Engineer: The target is a DUF6317 family protein from Streptacidiphilus: MGAGYQVVLHDLANAASTFTAQSAEVQSLQGILSPAPVETGDPTLDTVLRDLLISIGAIHDGIVKQLAAHGSALKTCHDNYSGSNADVARLFQTMMDAYT

The starting minibinder is: DEEEEAELSKEDIKELEEALSGLLAVLKAMERVEAEEEEEDEEGEEIKKFLRRKMRREIRRIERFIRRNPKAKIARFLSEILYIVKVLIALSQ

Predicted complex (target, then binder):
Amino acid sequence: MGAGYQVVLHDLANAASTFTAQSAEVQSLQGILSPAPVETGDPTLDTVLRDLLISIGAIHDGIVKQLAAHGSALKTCHDNYSGSNADVARLFQTMMDAYT
Amino acid sequence: DEEEEAELSKEDIKELEEALSGLLAVLKAMERVEAEEEEEDEEGEEIKKFLRRKMRREIRRIERFIRRNPKAKIARFLSEILYIVKVLIALSQ
């Protein structure tokens, strides 16, 4: 188990946490995207603004999901990488013990 | 509270409608690109760069409206919309 292994584990954990935290930050902006009354006195303008908010809301929700999915995927990679190296380490130790 | 309701010029309203419609079209196009498998190819990256350029152009048009009409009721609302759009652009790249 070298220093590179621990750096990779740390980097994976940090990346996963970062994406999850960014997902929560972006989700907190949802209040601005509320379909609050949009009345400017111009029906065409009101319609475009309303449609724009709906479109921005859809993209916002997609990004929140993508960030959360990236965080989960990186956590899975972290757990798999951790488990694989732990198994290799146990196998190596078992082999070393068998030489005695 | 009772801010001036300076009447917006018809030219400024038309420019705003065009800019918002352009932004909406770009956002819908970006949504479709993100939903599809655009992996590996250079065309996917060029399309995203093109859409980001168009989005920034429409943002600048809306910012001009805000500068010309700082007391309009809609100006603060538009500023919040642009803030979110800029965050979304930054996160997309």

Analyst: Every structure and every gain, loss or neutral effect here is computed rather than measured.

Engineer: The first trial is V85R, in the binder's helix 4. What happens?

Analyst: It is predicted to be severely damaging. Val85 rests against target Ile56, whereas with arginine no reliable binding arrangement emerges. A long, charged side chain probably cannot be accommodated against this hydrophobic surface. The starting design remains the current lead.

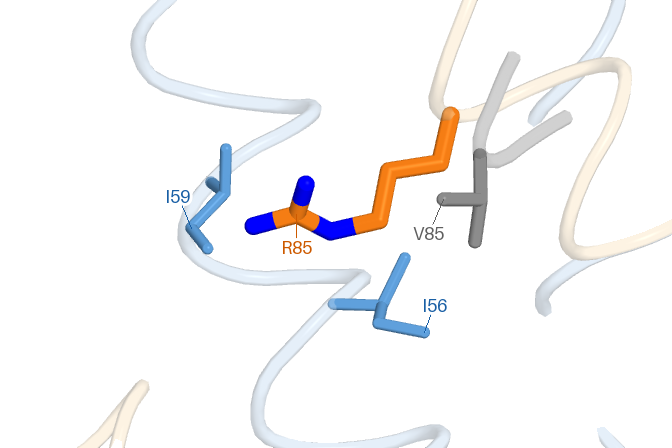
V85R beside target Ile56 and Ile59, with the old side chain gray, the new one orange and target residues blue. Only one of the repeated predictions is pictured each time, with dashes for its possible hydrogen bonds; the discussion ignores those that don't recur across predictions.

Engineer: What about E2N, in helix 1?

Analyst: Predicted binding is essentially unchanged. Neither glutamate nor asparagine keeps contact with the target. Elsewhere, binder Glu31 gains a hydrogen bond to target Ser55, without evident benefit, and the mutation is not kept.

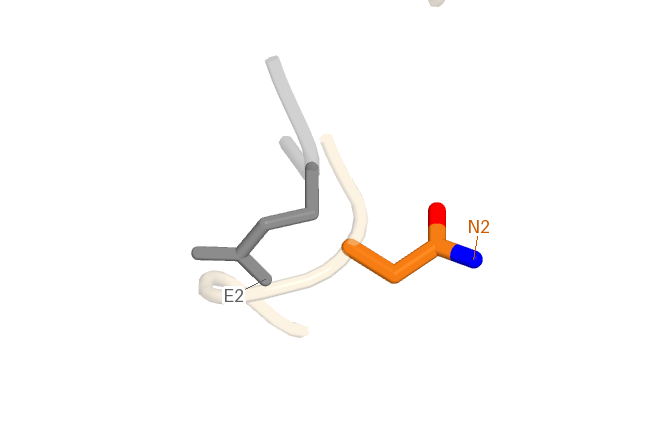
E2N, with no target residue close enough to draw.

Engineer: How does F77L, in helix 4, fare?

Analyst: It is predicted to be beneficial and joins the current lead. Phe77 contacts target Val38, Leu49 and Leu53, while leucine retains only Val38. Those losses don't explain the gain, though a smaller hydrophobic side chain may let the helices settle together more comfortably.

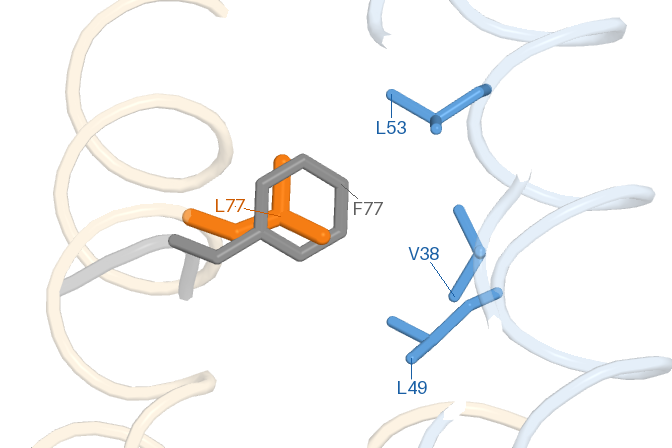
F77L with target Val38, Leu49 and Leu53.

Engineer: And E40Q, in a binder loop?

Analyst: That is predicted to be neutral and is set aside. Neither residue has a stable partner on the target, so the charge here seems to matter little.

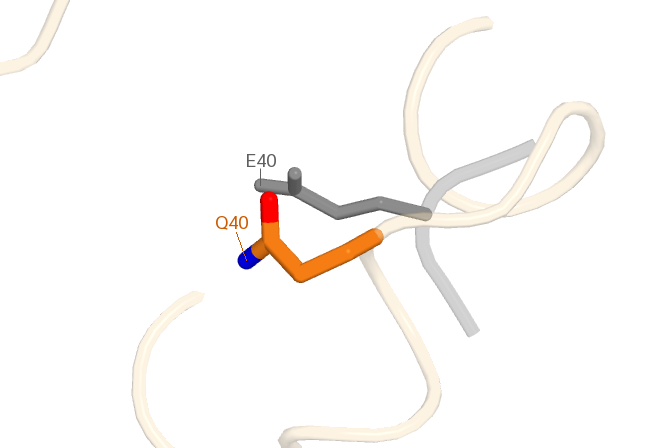
E40Q, with no target residue within drawing range.

Engineer: What do L27Y and K28Y do together in helix 2?

Analyst: They are expected to hurt badly, so both are dropped. Leu27 lies against target Ile59, and Lys28 has no lasting contact. With the tyrosines, the binder cannot be placed with confidence. A bulky ring at position 27 may crowd the interface, but the two effects cannot be separated.

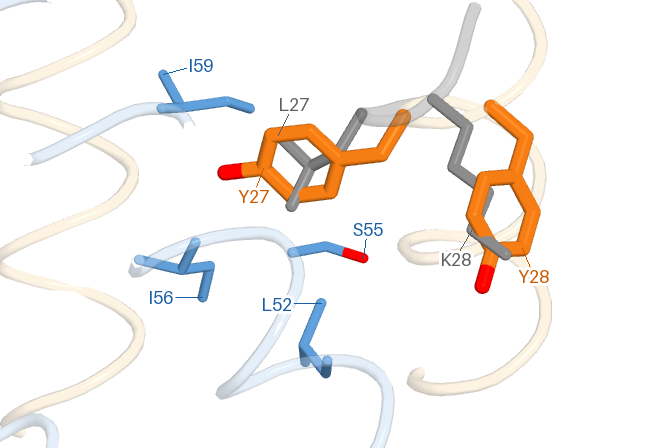
L27Y and K28Y with target Leu52, Ser55, Ile56 and Ile59.

Engineer: What follows from V87S, in helix 4?

Analyst: Predicted binding is reduced. Val87 sits against target Leu29, which serine only grazes. The small polar side chain probably covers that leucine less well, and valine stays.

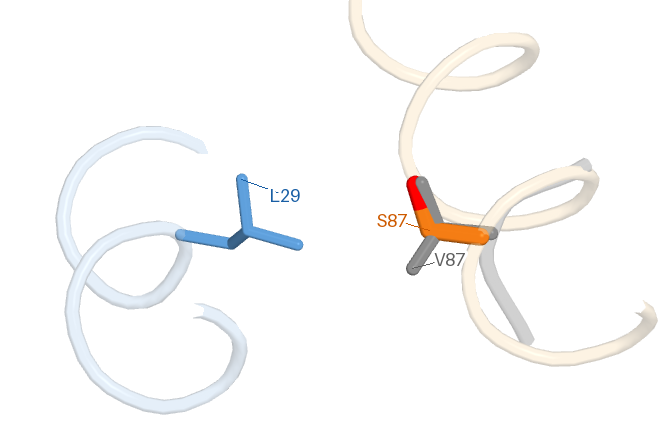
V87S with target Leu29.

Engineer: How about I84Q, on the same helix?

Analyst: It is predicted to be deleterious. Ile84 contacts target Leu29 and Leu33. Glutamine keeps both, reaches target His60, and hydrogen-bonds to that histidine and the Leu29 backbone. However, binder Val85 loses target Ile56, and binder Leu88 loses target Ile63. The new bonds apparently don't repay the cost of burying an amide and loosening nearby packing, so isoleucine is retained.

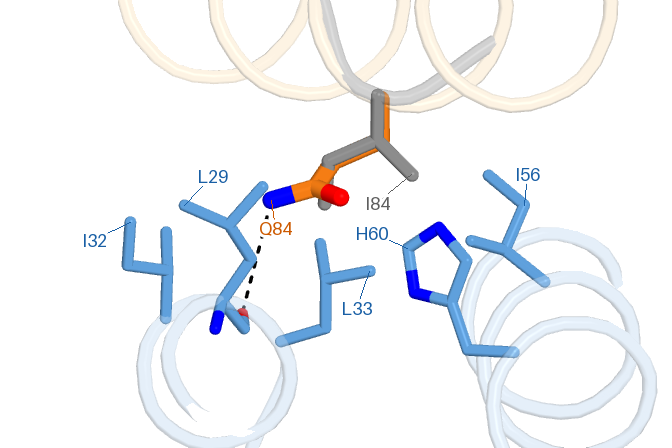
I84Q with target Leu29, Ile32, Leu33, Ile56 and His60.

Engineer: What does L78D, also in helix 4, do?

Analyst: Predicted binding falls sharply, and the mutation is discarded. Leu78 only brushes target Leu49, yet aspartate leaves no dependable model of the complex. A charge may be costly in these nonpolar surroundings, or leucine's shape may support the binder's own fold.

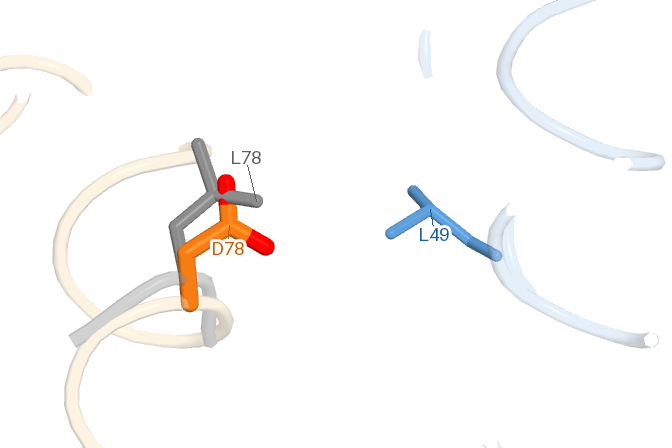
L78D with target Leu49.

Engineer: And E31V, in helix 2?

Analyst: It is predicted to be tolerated, with no real gain, so glutamate stays. Both side chains meet target Ile59, suggesting that the nonpolar stem of glutamate already supplies what this contact needs.

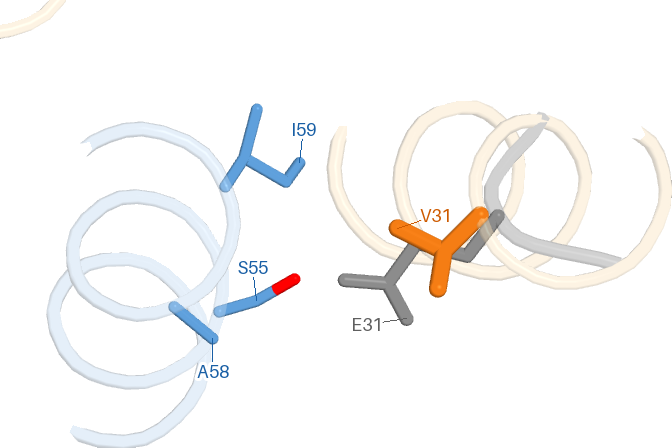
E31V with target Ser55, Ala58 and Ile59.

Engineer: Back at binder position 78, what about L78I?

Analyst: This is predicted to be strongly deleterious. Leucine's light touch on target Leu49 gives way to a complex with no trustworthy arrangement. Isoleucine is hydrophobic too, so charge cannot explain both results here. Leucine's particular shape probably matters, since isoleucine branches closer to the backbone and fits a helix differently. Leu78 stays.

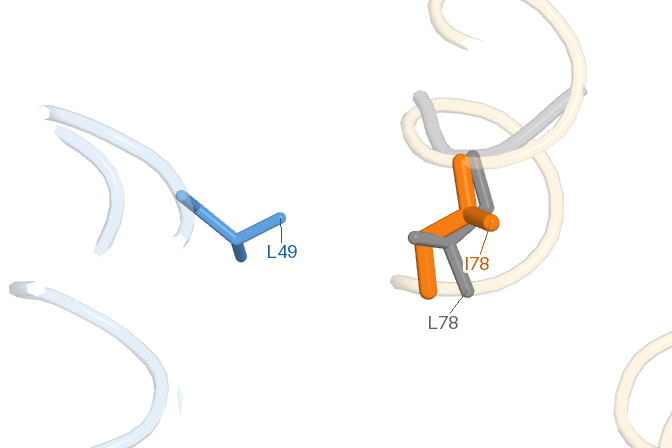
L78I with target Leu49.

Engineer: What happens with L27I in helix 2 plus V87F in helix 4?

Analyst: The pair is expected to hurt and is not adopted. Leu27's firm contact with target Ile59 becomes glancing contacts with Leu52, Ser55, Ile56 and Ile59. Phe87 keeps valine's partner, target Leu29, and adds Glu25 and Val26. Looser packing at position 27 or excess bulk at 87 could be responsible.

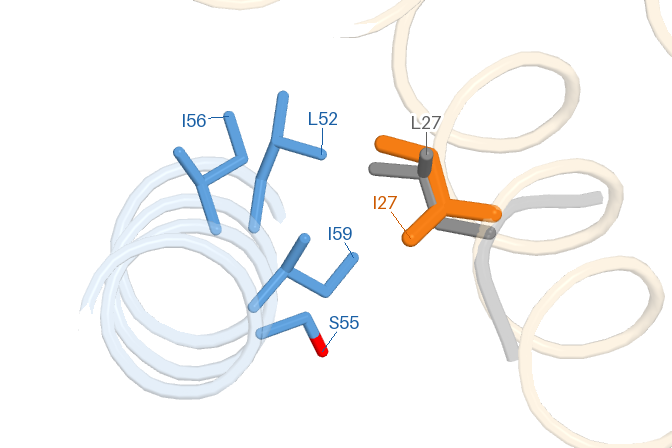
L27I with target Leu52, Ser55, Ile56 and Ile59.

Engineer: How does E17I, in helix 2, turn out?

Analyst: Predicted binding is improved, and Ile17 enters the current lead. Glu17 lies against target Thr44 and Leu45 but brings its negative charge near target Asp42. Isoleucine preserves the packing without that repulsion, which plausibly explains the gain.

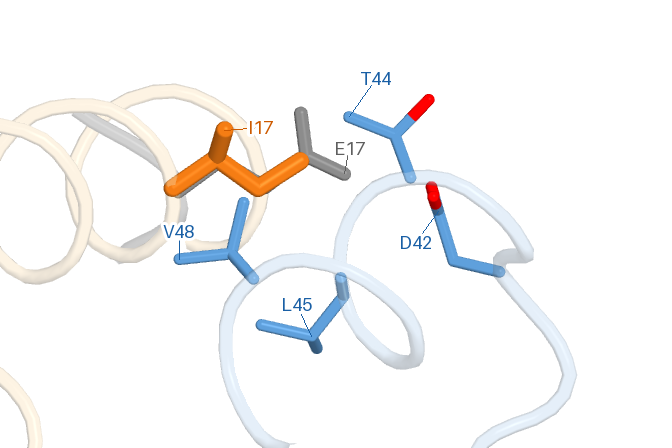
E17I with target Asp42, Thr44, Leu45 and Val48.

Engineer: What about I13K with K28R, both in helix 2?

Analyst: Together they are predicted to be neutral. Lys13 keeps isoleucine's contact with target Asp42 and adds a salt bridge to it. Lys28 skims target Ser55 in the current lead, and arginine skims Asp51 as well. Competition from water may leave the salt bridge with little net value. Neither mutation is carried forward.

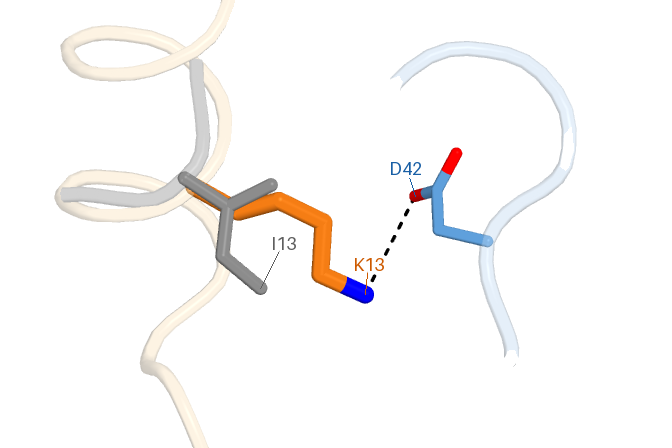
I13K with target Asp42.

Engineer: And Y83D, in helix 4?

Analyst: It is predicted to be highly damaging, so tyrosine stays. Tyr83 makes marginal contact with target Leu29, and aspartate has no steady partner. That small loss hardly explains so large an effect. Aspartate may destabilize the helix or be repelled by target Glu25.

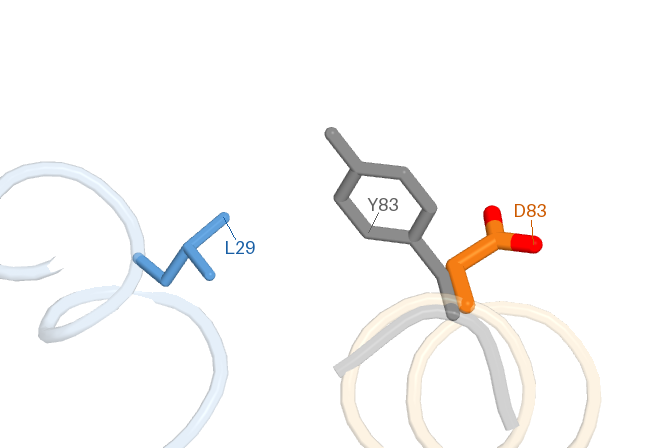
Y83D with target Leu29.

Engineer: What comes of L24M in helix 2 with L88F in helix 4?

Analyst: The combination is predicted to be highly advantageous and becomes the current lead. Met24 keeps leucine's contacts with target Asp51 and Leu52. Phe88 retains target Ile59 and Ile63 but gives up His60. Elsewhere, binder Leu20, Leu77 and Glu80 gain target Leu52, Leu53 and Leu29, respectively, while binder Leu27 and Val85 lose target Ile59 and Ile56. The interface seems to resettle into a better fit, though this trial alone cannot credit either mutation.

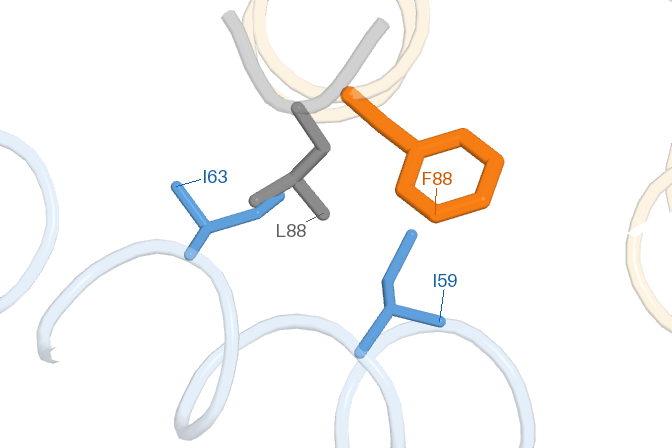
L88F with target Ile59 and Ile63, the old binder laid onto the new pose.

Engineer: How do M30Q in helix 2 and the loop mutation E40Q fare together?

Analyst: Predicted binding is greatly reduced, and neither is kept. Neither position holds a target contact before or after. Binder Glu31, Leu77 and Glu80 lose target Ile59, Leu53 and Leu29, respectively, while binder Leu27, Ile84 and Phe88 gain target Ile59, Ile32 and Ile56. Since E40Q alone is neutral in an earlier design, M30Q is the likelier cause, perhaps by disturbing the binder's hydrophobic core.

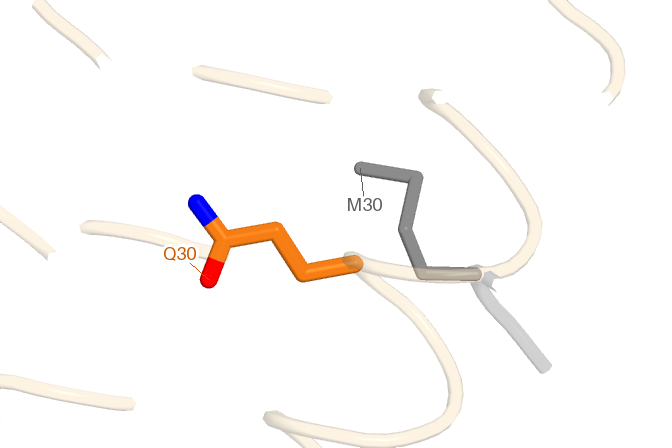
M30Q, with no target residue near enough to show.

Engineer: What about the reversion M24L, combined with E40Q?

Analyst: Predicted binding is about unchanged, so the current lead stands. Leucine meets target Asp51 and Leu52 just as methionine does, and binder position 40 still has no stable contact. This suggests that Phe88 supplies most of the gain from L24M and L88F.

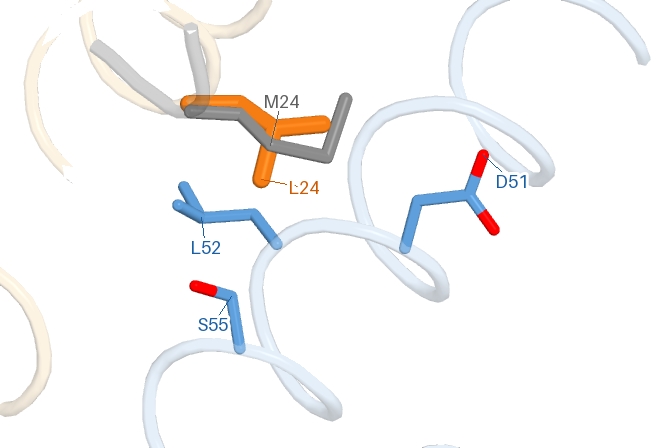
M24L with target Asp51, Leu52 and Ser55.

Engineer: Which design is best overall?

Analyst: The one carrying E17I, L24M, F77L and L88F, with a confidently modelled interface and predicted binding far better than at the start: DEEEEAELSKEDIKELIEALSGLMAVLKAMERVEAEEEEEDEEGEEIKKFLRRKMRREIRRIERFIRRNPKAKIARLLSEILYIVKVFIALSQ

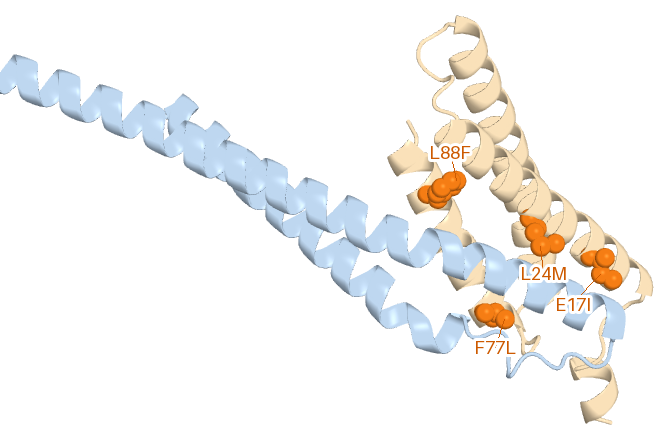
The final complex, with the target pale blue, the binder pale orange and side chains that differ from the start as orange spheres.

Engineer: So what does this target want from a binder?

Analyst: The predictions favor a largely hydrophobic face built from two helices. On binder helix 2, Leu16, Ile17, Leu20, Leu23 and Met24 cover the target from Thr44 to Leu52. Position 17 does better with isoleucine than with an acid near target Asp42, position 24 appears to accept leucine or methionine, and position 31 takes glutamate or valine against target Ile59.

On helix 4, Ile74, Leu77 and Ile81 supply aliphatic packing around target Leu49, Leu53 and Ile56, with leucine preferred to phenylalanine at 77. In the final model, binder Tyr83 hydrogen-bonds to target Gln22 and Glu25, and binder Ile84 sits among target Val26, Leu29, Leu33, Ile56 and Ile59. Binder Val87, Phe88 and Leu91 gather around target Ile63, with an aromatic ring apparently favored at 88.

The predictions argue against the polar or charged replacements tried at binder positions 83, 84, 85 and 87. They also favor keeping Leu78, and probably Leu27 and Met30, despite their limited contact with the final target surface. Added hydrogen bonds and a salt bridge bring no predicted gain in these trials, so they are no reason to sacrifice hydrophobic fit.